# Designing a nanobody against a Schistosoma P-type domain-containing protein

An isoleucine lies on a strand of our target, a P-type domain-containing protein from Schistosoma, offering a hydrophobic surface among charged and polar neighbours. Our binder, a nanobody, is modelled against these strands and the nearby loops.

Target sequence: MQAIIIGFTLSFISTFKSAESYPQCSNITNVQRLDCYPNFGSNEGGCIKRGCCWVPKSGNNELPYCYFPKDYSAYIVLSTEKTKRGFIGQLSKPNPTYYPDEIKSIAVEIREETSTRLRIRFTVPSQPDRWEPPIPLGNADDTPVKNVQYKVDMEKSPFGLKVRHKILLRLGH

Starting binder: DVQLQASGGGSVQAGGSLRLSCVASQNVSSLFMIGWYRQVPGSQRERVALIILGKILYAGSVEGRFTISRDNAKNSIYLQMNNLKPEDSAVYYCRASGTGDYWGQGTQVTVSS

Predicted starting complex, target first:
Amino acid sequence: MQAIIIGFTLSFISTFKSAESYPQCSNITNVQRLDCYPNFGSNEGGCIKRGCCWVPKSGNNELPYCYFPKDYSAYIVLSTEKTKRGFIGQLSKPNPTYYPDEIKSIAVEIREETSTRLRIRFTVPSQPDRWEPPIPLGNADDTPVKNVQYKVDMEKSPFGLKVRHKILLRLGH
Amino acid sequence: DVQLQASGGGSVQAGGSLRLSCVASQNVSSLFMIGWYRQVPGSQRERVALIILGKILYAGSVEGRFTISRDNAKNSIYLQMNNLKPEDSAVYYCRASGTGDYWGQGTQVTVSS
Repeated sequence: MQAIIIGFTLSFISTFKSAESYPQCSNITNVQRLDCYPNFGSNEGGCIKRGCCWVPKSGNNELPYCYFPKDYSAYIVLSTEKTKRGFIGQLSKPNPTYYPDEIKSIAVEIREETSTRLRIRFTVPSQPDRWEPPIPLGNADDTPVKNVQYKVDMEKSPFGLKVRHKILLRLGH
Repeated sequence: DVQLQASGGGSVQAGGSLRLSCVASQNVSSLFMIGWYRQVPGSQRERVALIILGKILYAGSVEGRFTISRDNAKNSIYLQMNNLKPEDSAVYYCRASGTGDYWGQGTQVTVSS
């Protein structure tokens, strides 16, 4: 009893279900392959069980046959907090990578420093003693920057940043 | 998991002061953020004061009147609230975010004119 109702505003919208969900494997070039099964004894069964792509390449033993699908190792945004000069986001990996010393949680700070300069800072909150370049970080309560010439848009799942010049935004981008 | 216990609320006259405390069940120095929110019935919780990546953020409505502080040895944060106004009346919640998102049970602040 599935009905497709299009253009009828007084009834429930029905959904069309047509395809199984698959890992995104087809848009990954050879050089983009990231080894999902770095352990000894990589095999198709183990690879599929990990939710990864198994695509052998004849005549090329240097390529991982088992590699991560698109966005598998990407971070997602768990939360954000606005500041006067941008925002701070908490990022997490939803999927395991099976590598030692995996960094599951990171933070991103987006800070407008001048009308033409943007700082993007990634940190690991659980490891506060990690080395950073000795640059001024500023204060969260600094006054907003005037006449900012750029816009930062954040995508949450997967995490991504787009930085656009405001002239291009006025042209509809 | 982090458990949070808030205390220090009460009733005061306008212009008065209160100090809120929040004790965490474990070390809070490596968390993404910890701090205070408040909620009036029928409204969403709003940010009051946060410590986030070693920086302090205040809501504009409380800046200059409220001070957030942290005592890492006691796994505690505090909110010193001075020059209280009737619009500061709310339930105040402490929140911490790290491997998860944790909220305390809240403490009522009532400011009478």

Numbering runs sequentially along each chain and follows no antibody scheme. All structures and binding outcomes here are computed, not measured.

That isoleucine is target Ile88, covered by binder Phe32 from CDR1 and Ile52 and Leu53 from CDR2. The binder's framework Arg47 pairs with target Glu81, while CDR3 hydrogen-bonds to target Gln90. Below, edited residues belong to the binder and the residues they touch to the target. Each variant is made from, and compared with, the best design so far: the template.

1. In CDR2, Ile56 grazes target Ala140 and Leu57 rests on Thr83. What consequence do Ile56 to Gln and Leu57 to Asn have for binding? Prediction: it becomes much weaker. No reliable bound arrangement emerges. Two polar replacements may cost hydrophobic packing, though their effects cannot be separated.

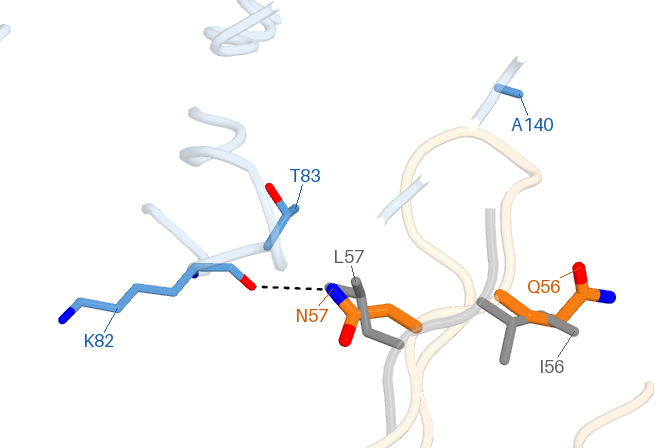
Leu57 to Asn and Ile56 to Gln, with old side chains gray, new ones orange, and target Lys82, Thr83 and Ala140 blue. Each close-up shows one of several predicted models, with close polar atoms joined by dashes; the description keeps to bonds found in a majority of the models.

2. CDR2's Leu50 and Leu57 lie against target Glu81 and Thr83 respectively, and CDR3's Ser97 hydrogen-bonds to Gln90. What's the verdict on Leu50 to Gln, Leu57 to Ala and Ser97 to Thr? Prediction: very unfavourable, with much weaker binding. The binder's placement becomes uncertain, perhaps for want of the leucines' nonpolar bulk.

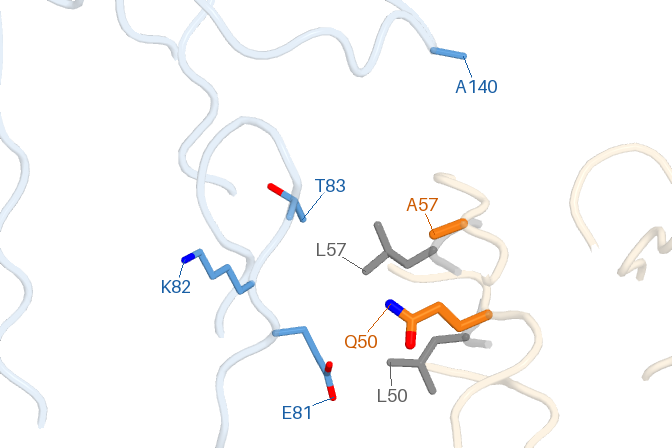
Leu57 to Ala and Leu50 to Gln, with target Glu81 and Thr83.

3. Phe32 covers target Ile88, Gly89, Gln90 and Ala107; Leu50 meets Glu81; Leu53 touches Ile88, Ala107 and Pro125. Is binding lower or higher after Phe32 to Thr, Leu50 to Lys and Leu53 to Ser? Prediction: far lower. The new contacts are unresolved, but small polar side chains probably cover the hydrophobic patch poorly.

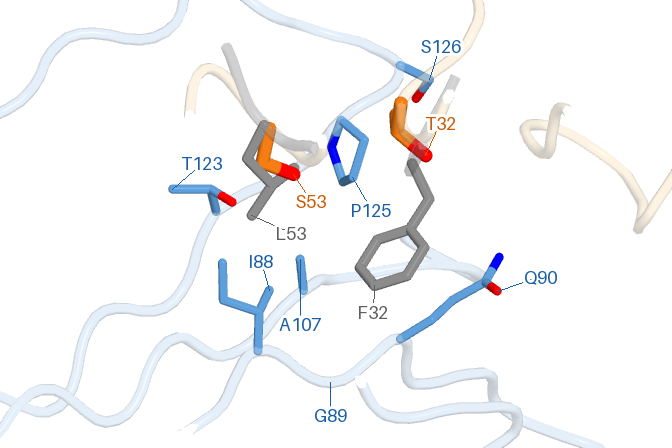
Phe32 to Thr and Leu53 to Ser, overlaid on the template's pose, with target Ile88 and Ala107.

4. CDR2's Lys55 forms a salt bridge with target Glu109 and touches Ala140, close to the positive Arg111 and Arg119. What does Lys55 to Ser do to binding? Prediction: it becomes stronger, and this variant is now the template. Ser55 still touches Ala140 and hydrogen-bonds to its backbone, while binder Leu53 leaves Pro125. Gripping the loop's backbone may be worth more than a salt bridge made amid repelling charges.

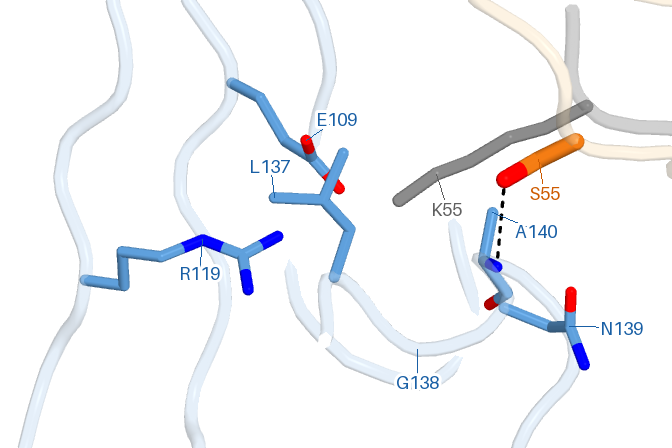
Lys55 to Ser, with target Glu109, Arg119 and Ala140.

5. CDR1's Ser30 brushes target Pro125, Ser126 and Pro128, while CDR3's Thr99 has no lasting partner. What's the verdict on Ser30 to Gln with Thr99 to Met? Prediction: strongly unfavourable. The binder finds no dependable position, and the sparse original contacts don't explain why.

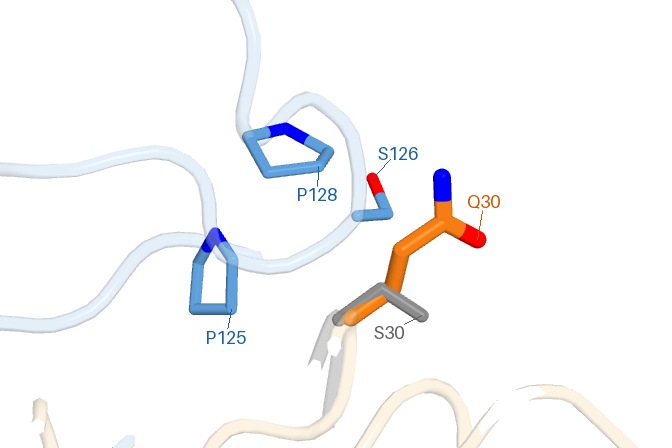
Ser30 to Gln, overlaid on the template's pose, with target Pro125, Ser126 and Pro128.

6. Ser30 only skims that target loop. Is binding lower or higher after Ser30 to Asp alone? Prediction: lower. The docking is uncertain; a carboxylate may lose water beside the prolines without gaining a partner.

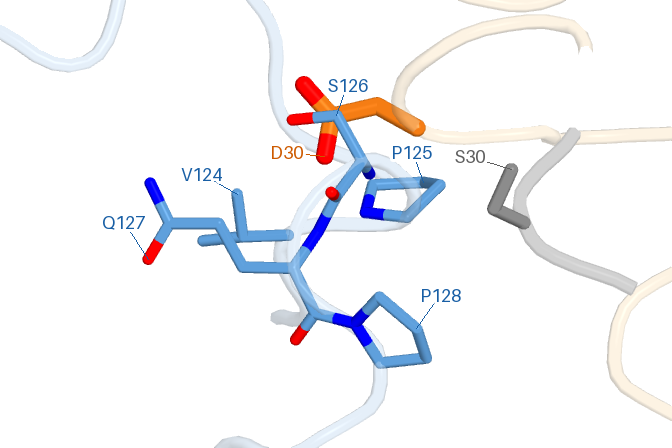
Ser30 to Asp, overlaid on the template's pose, with target Val124 through Pro128.

7. Leu53 sits on target Ile88 and Ala107, Ser55 holds Ala140, and the backbone of CDR3's Gly98 hydrogen-bonds to Gln90. What follows from Leu53 to Tyr, Ser55 to Lys and Gly98 to Asn? Prediction: binding becomes much weaker. No convincing complex forms. Restoring lysine undoes an earlier gain, and tyrosine may crowd the patch.

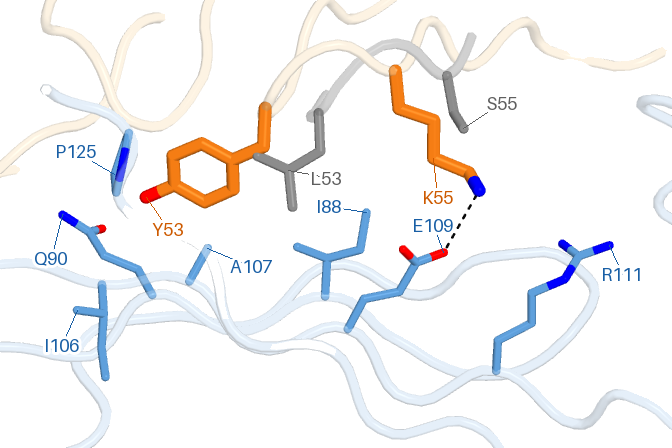
Leu53 to Tyr and Ser55 to Lys, with target Ile88, Ala107 and Glu109.

8. Ser55 bonds to target Ala140, and Ser97 and Gly98 to Gln90. What's the verdict on Ser55 to Ile, Ser97 to Gly and Gly98 to Leu? Prediction: unfavourable, with weaker binding. The binder shifts and its Leu57 leaves Ala140. Ile55 merely grazes Ile88 and Glu109, Gly97 has no stable contact, and Leu98 keeps the backbone bond. Losing the serines' hydrogen bonds is a plausible cause.

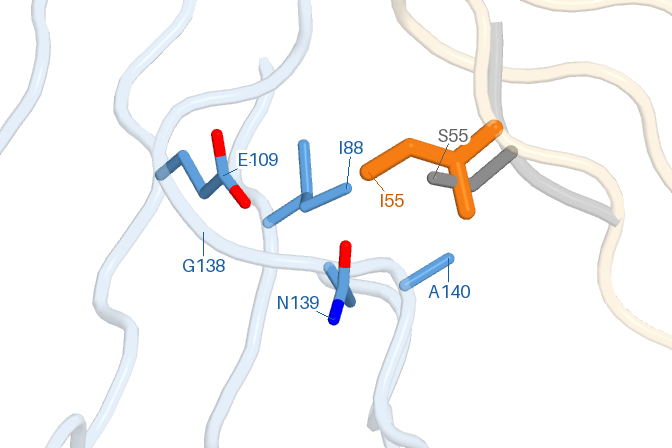
Ser55 to Ile, with target Ile88, Glu109 and Ala140.

9. Return to Ser30, at the fringe of target Pro125, Ser126 and Pro128. Is binding lower or higher after Ser30 to Gln alone? Prediction: neither; it is essentially the same, and the template stays. Gln30 reaches Ser126, apparently to little benefit. Variant 5's loss therefore seems to involve Met99, alone or in combination.

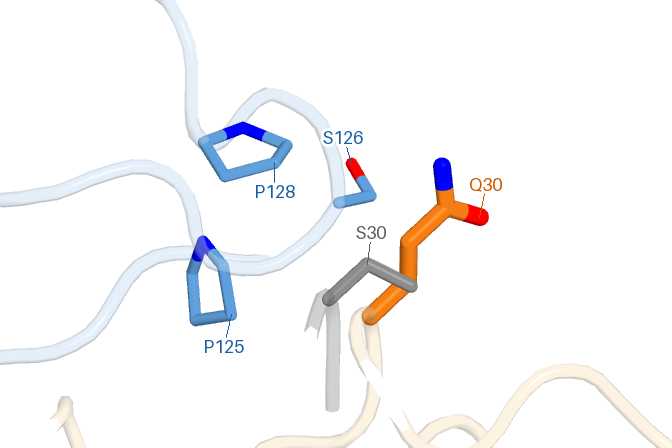
Ser30 to Gln, with target Pro125, Ser126 and Pro128.

10. Ser30 borders the same loop, Phe32 covers the Ile88 patch, and CDR2's Tyr58 bonds through its backbone to target Asp141. What consequence do Ser30 to Ala, Phe32 to Met and Tyr58 to His have? Prediction: binding becomes much weaker. No placement is trustworthy. Flexible methionine may be a poor substitute for a flat ring, though the other edits could contribute.

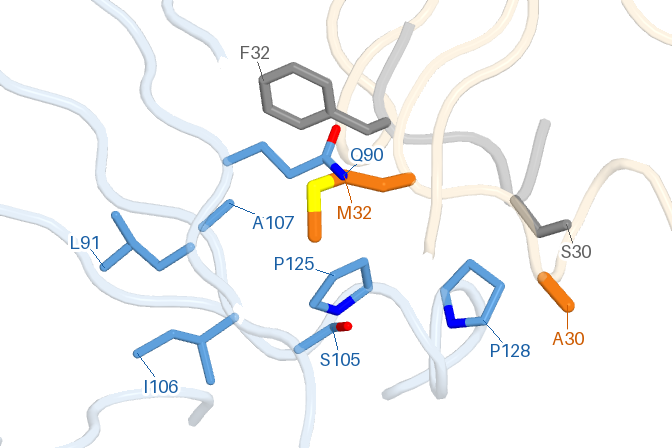
Phe32 to Met and Ser30 to Ala, with target Gln90, Ala107 and Pro125.

11. Phe32 and Gly98 both contact target Gln90, and Ser55 holds Ala140. What's the verdict on Phe32 to Tyr, Ser55 to Asp and Gly98 to Ala? Prediction: very unfavourable. The interface is ill-defined. Burying tyrosine's hydroxyl could be costly, as could bringing aspartate near target Glu109.

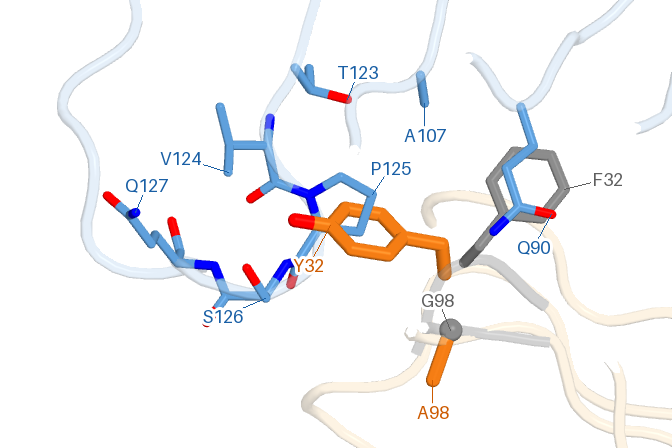
Phe32 to Tyr and Gly98 to Ala, overlaid on the template's pose, with target Gln90 and Ala107.

12. Ile56 now brushes target Asp141, while Leu57 lies against Thr83 and Ala140. Is binding lower or higher after Ile56 to Lys and Leu57 to Ile? Prediction: far lower. No clear binding mode appears. Isoleucine branches nearer the backbone than leucine and may fit badly, or lysine may disturb CDR2.

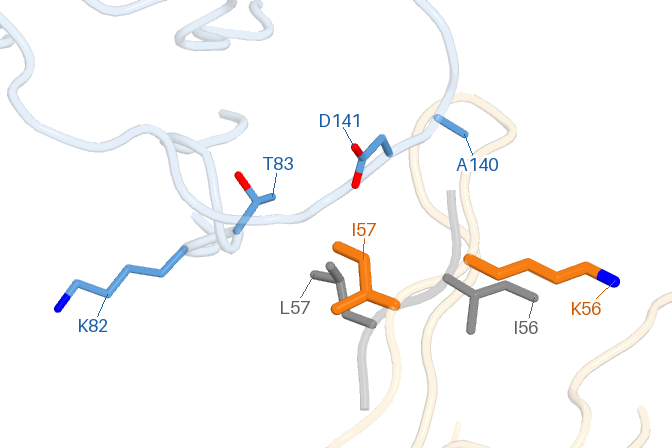
Leu57 to Ile and Ile56 to Lys, with target Thr83, Ala140 and Asp141.

13. Leu53 covers target Ile88 and Ala107, Ser55 bonds to Ala140, and Ile56 skims Asp141. What do Leu53 to Tyr, Ser55 to Asp and Ile56 to Gly do to binding? Prediction: it becomes much weaker. Contacts cannot be assigned, but added bulk, negative charge and a looser backbone could each unsettle CDR2.

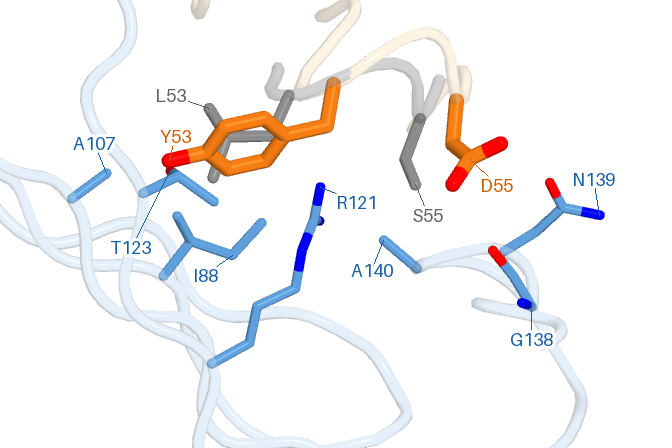
Leu53 to Tyr and Ser55 to Asp, overlaid on the template's pose, with target Ile88, Ala107 and Ala140.

14. Ser30 grazes target Ser126, Phe32 rests on the Ile88 patch, and Ser55 holds Ala140. What's the verdict on Ser30 to Leu, Phe32 to Ser and Ser55 to Asn? Prediction: unfavourable, with far weaker binding. The binder lacks a settled position. The lost ring is again a suspect, though never tested alone.

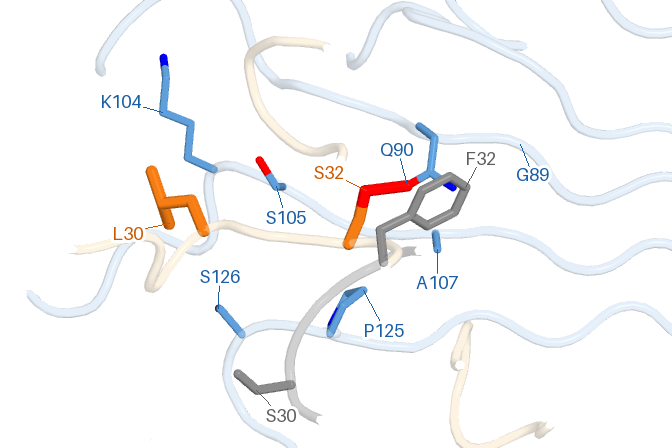
Phe32 to Ser and Ser30 to Leu, with target Gln90, Ala107 and Ser126.

15. Ser30 skims the target's Ser126 loop, Leu53 meets Ile88 and Ala107, and Ser55 bonds to Ala140. Is binding lower or higher after Ser30 to Gln, Leu53 to Ile and Ser55 to Arg? Prediction: higher, and all three edits enter the template. Gln30 lies against Ser126 and Pro128, and Ile53 keeps leucine's contacts. Arg55 forms a salt bridge with Glu109, touches Ala140 and hydrogen-bonds to the backbone of Leu137 and Gly138. Those backbone bonds, which lysine lacked, may offset repulsion from target Arg111, Arg119 and Arg121, although no single edit can claim the gain.

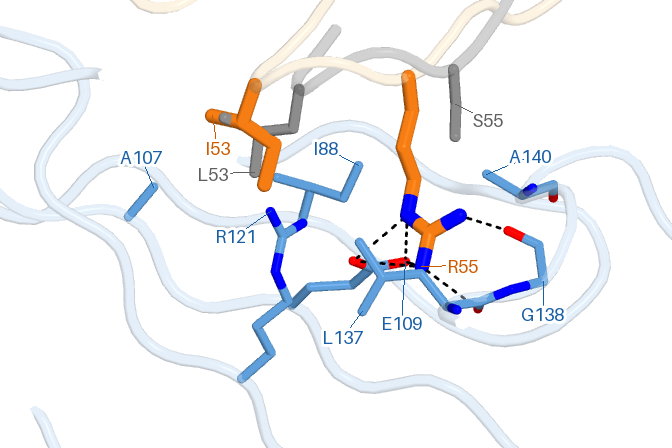
Ser55 to Arg and Leu53 to Ile, with target Ile88, Glu109, Leu137 and Gly138.

16. Gln30 touches target Ser126 and Pro128, Ile53 covers Ile88 and Ala107, and Gly98 bonds to Gln90. What consequence do Gln30 to Glu, Ile53 to Leu and Gly98 to Asp have? Prediction: binding becomes weaker. Glu30 loses hold of the loop, although Leu53 adds Pro125 and Asp98 keeps the backbone bond. Together with variant 6, this suggests that acids suit position 30 poorly.

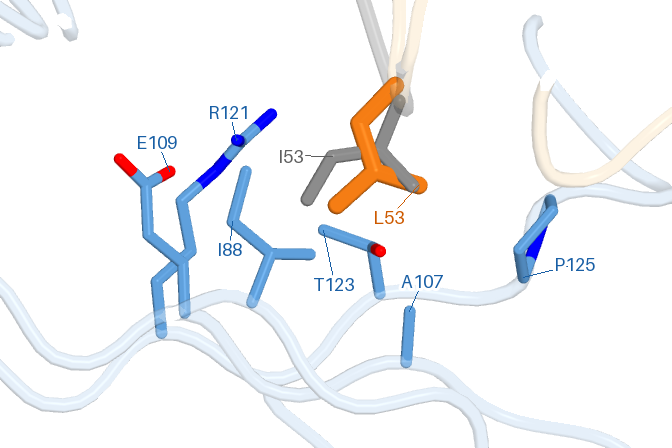
Ile53 to Leu, with target Ile88, Ala107 and Pro125.

17. Gly98 bonds to target Gln90, and Thr99 has no regular contact. What's the verdict on Gly98 to Asn with Thr99 to Met? Prediction: favourable; binding improves, and both edits join the template. Asn98 only brushes Gln90, while Met99 takes over the backbone bond and nestles against Leu78, Ser92 and Lys104. Binder Gln30 gains a hydrogen bond to the Ser126 backbone, and Arg55 loses its packing against Glu109 but keeps the salt bridge. Methionine probably helps by burying more surface, yet variant 5 suggests that this depends on the surrounding sequence.

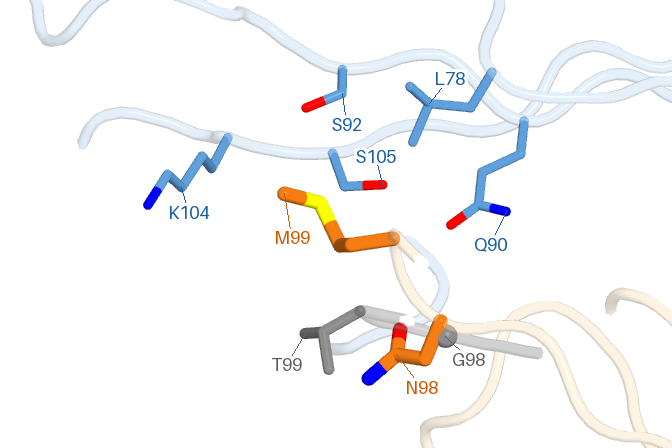
Thr99 to Met and Gly98 to Asn, with target Leu78, Gln90, Ser92 and Lys104.

18. Leu50 and Ile52 press on target Glu81, Ile52 also meets Ile88, and Leu57 spans Thr83, Ala140 and Asp141. Is binding lower or higher after Leu50 to Tyr, Ile52 to Val and Leu57 to Ile? Prediction: far lower. Tyr50 keeps Glu81, Val52 retains only Ile88, and Ile57 makes just glancing contacts. Binder Met33 leaves Glu81, and Arg47 loses its bond to target Lys82's backbone. Looser packing seems to outweigh new bonds from binder Arg55 to target Leu137 and binder Glu63 to target Lys84.

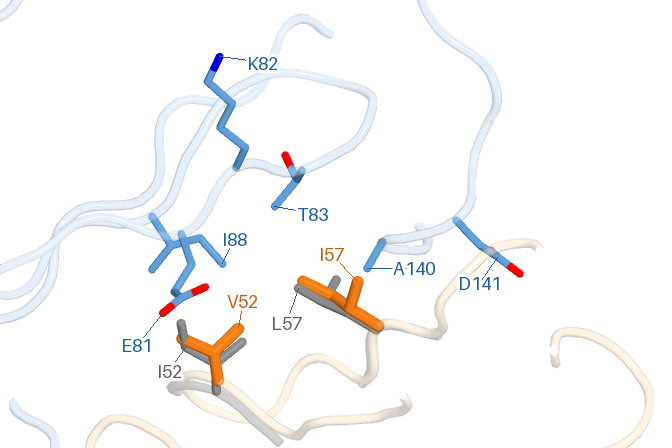
Leu57 to Ile and Ile52 to Val, with target Glu81, Thr83 and Ile88.

The best design is variant 17, which differs from the start by Ser30 to Gln, Leu53 to Ile, Lys55 to Arg, Gly98 to Asn and Thr99 to Met. Its predicted binding is far better than the start's, with moderate confidence in the modelled interface.

Final binder: DVQLQASGGGSVQAGGSLRLSCVASQNVSQLFMIGWYRQVPGSQRERVALIIIGRILYAGSVEGRFTISRDNAKNSIYLQMNNLKPEDSAVYYCRASNMGDYWGQGTQVTVSS

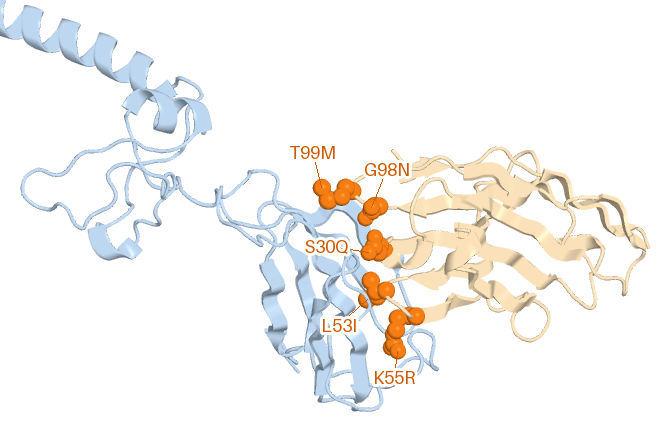
The final complex, with the target pale blue, the binder pale orange and side chains that differ from the start as orange spheres.

So what does this target want? The predictions favour hydrophobic cover over target Ile88 and Ala107, supplied by binder Phe32, Ile52 and Ile53. Around target Glu81 they favour packing from binder Met33, Leu50 and Ile52 and salt bridges from Arg47 and Arg95, with Leu57 resting on target Thr83. Binder position 55 does best when it hydrogen-bonds to the backbone of the target's Leu137 to Ala140 loop, as serine and arginine do. At the edges, the preferred combination is a neutral Gln30 against target Ser126, Ser97 bonded to target Gln90, and Met99, alongside Asn98, reaching target Leu78.

The predictions argue against an acid at binder position 30 and lysine at 55. They also discourage replacing Phe32, Leu50, Ile56 or Leu57, or placing tyrosine at 53 or aspartate at 55, though these warnings rest on variants carrying several edits at once.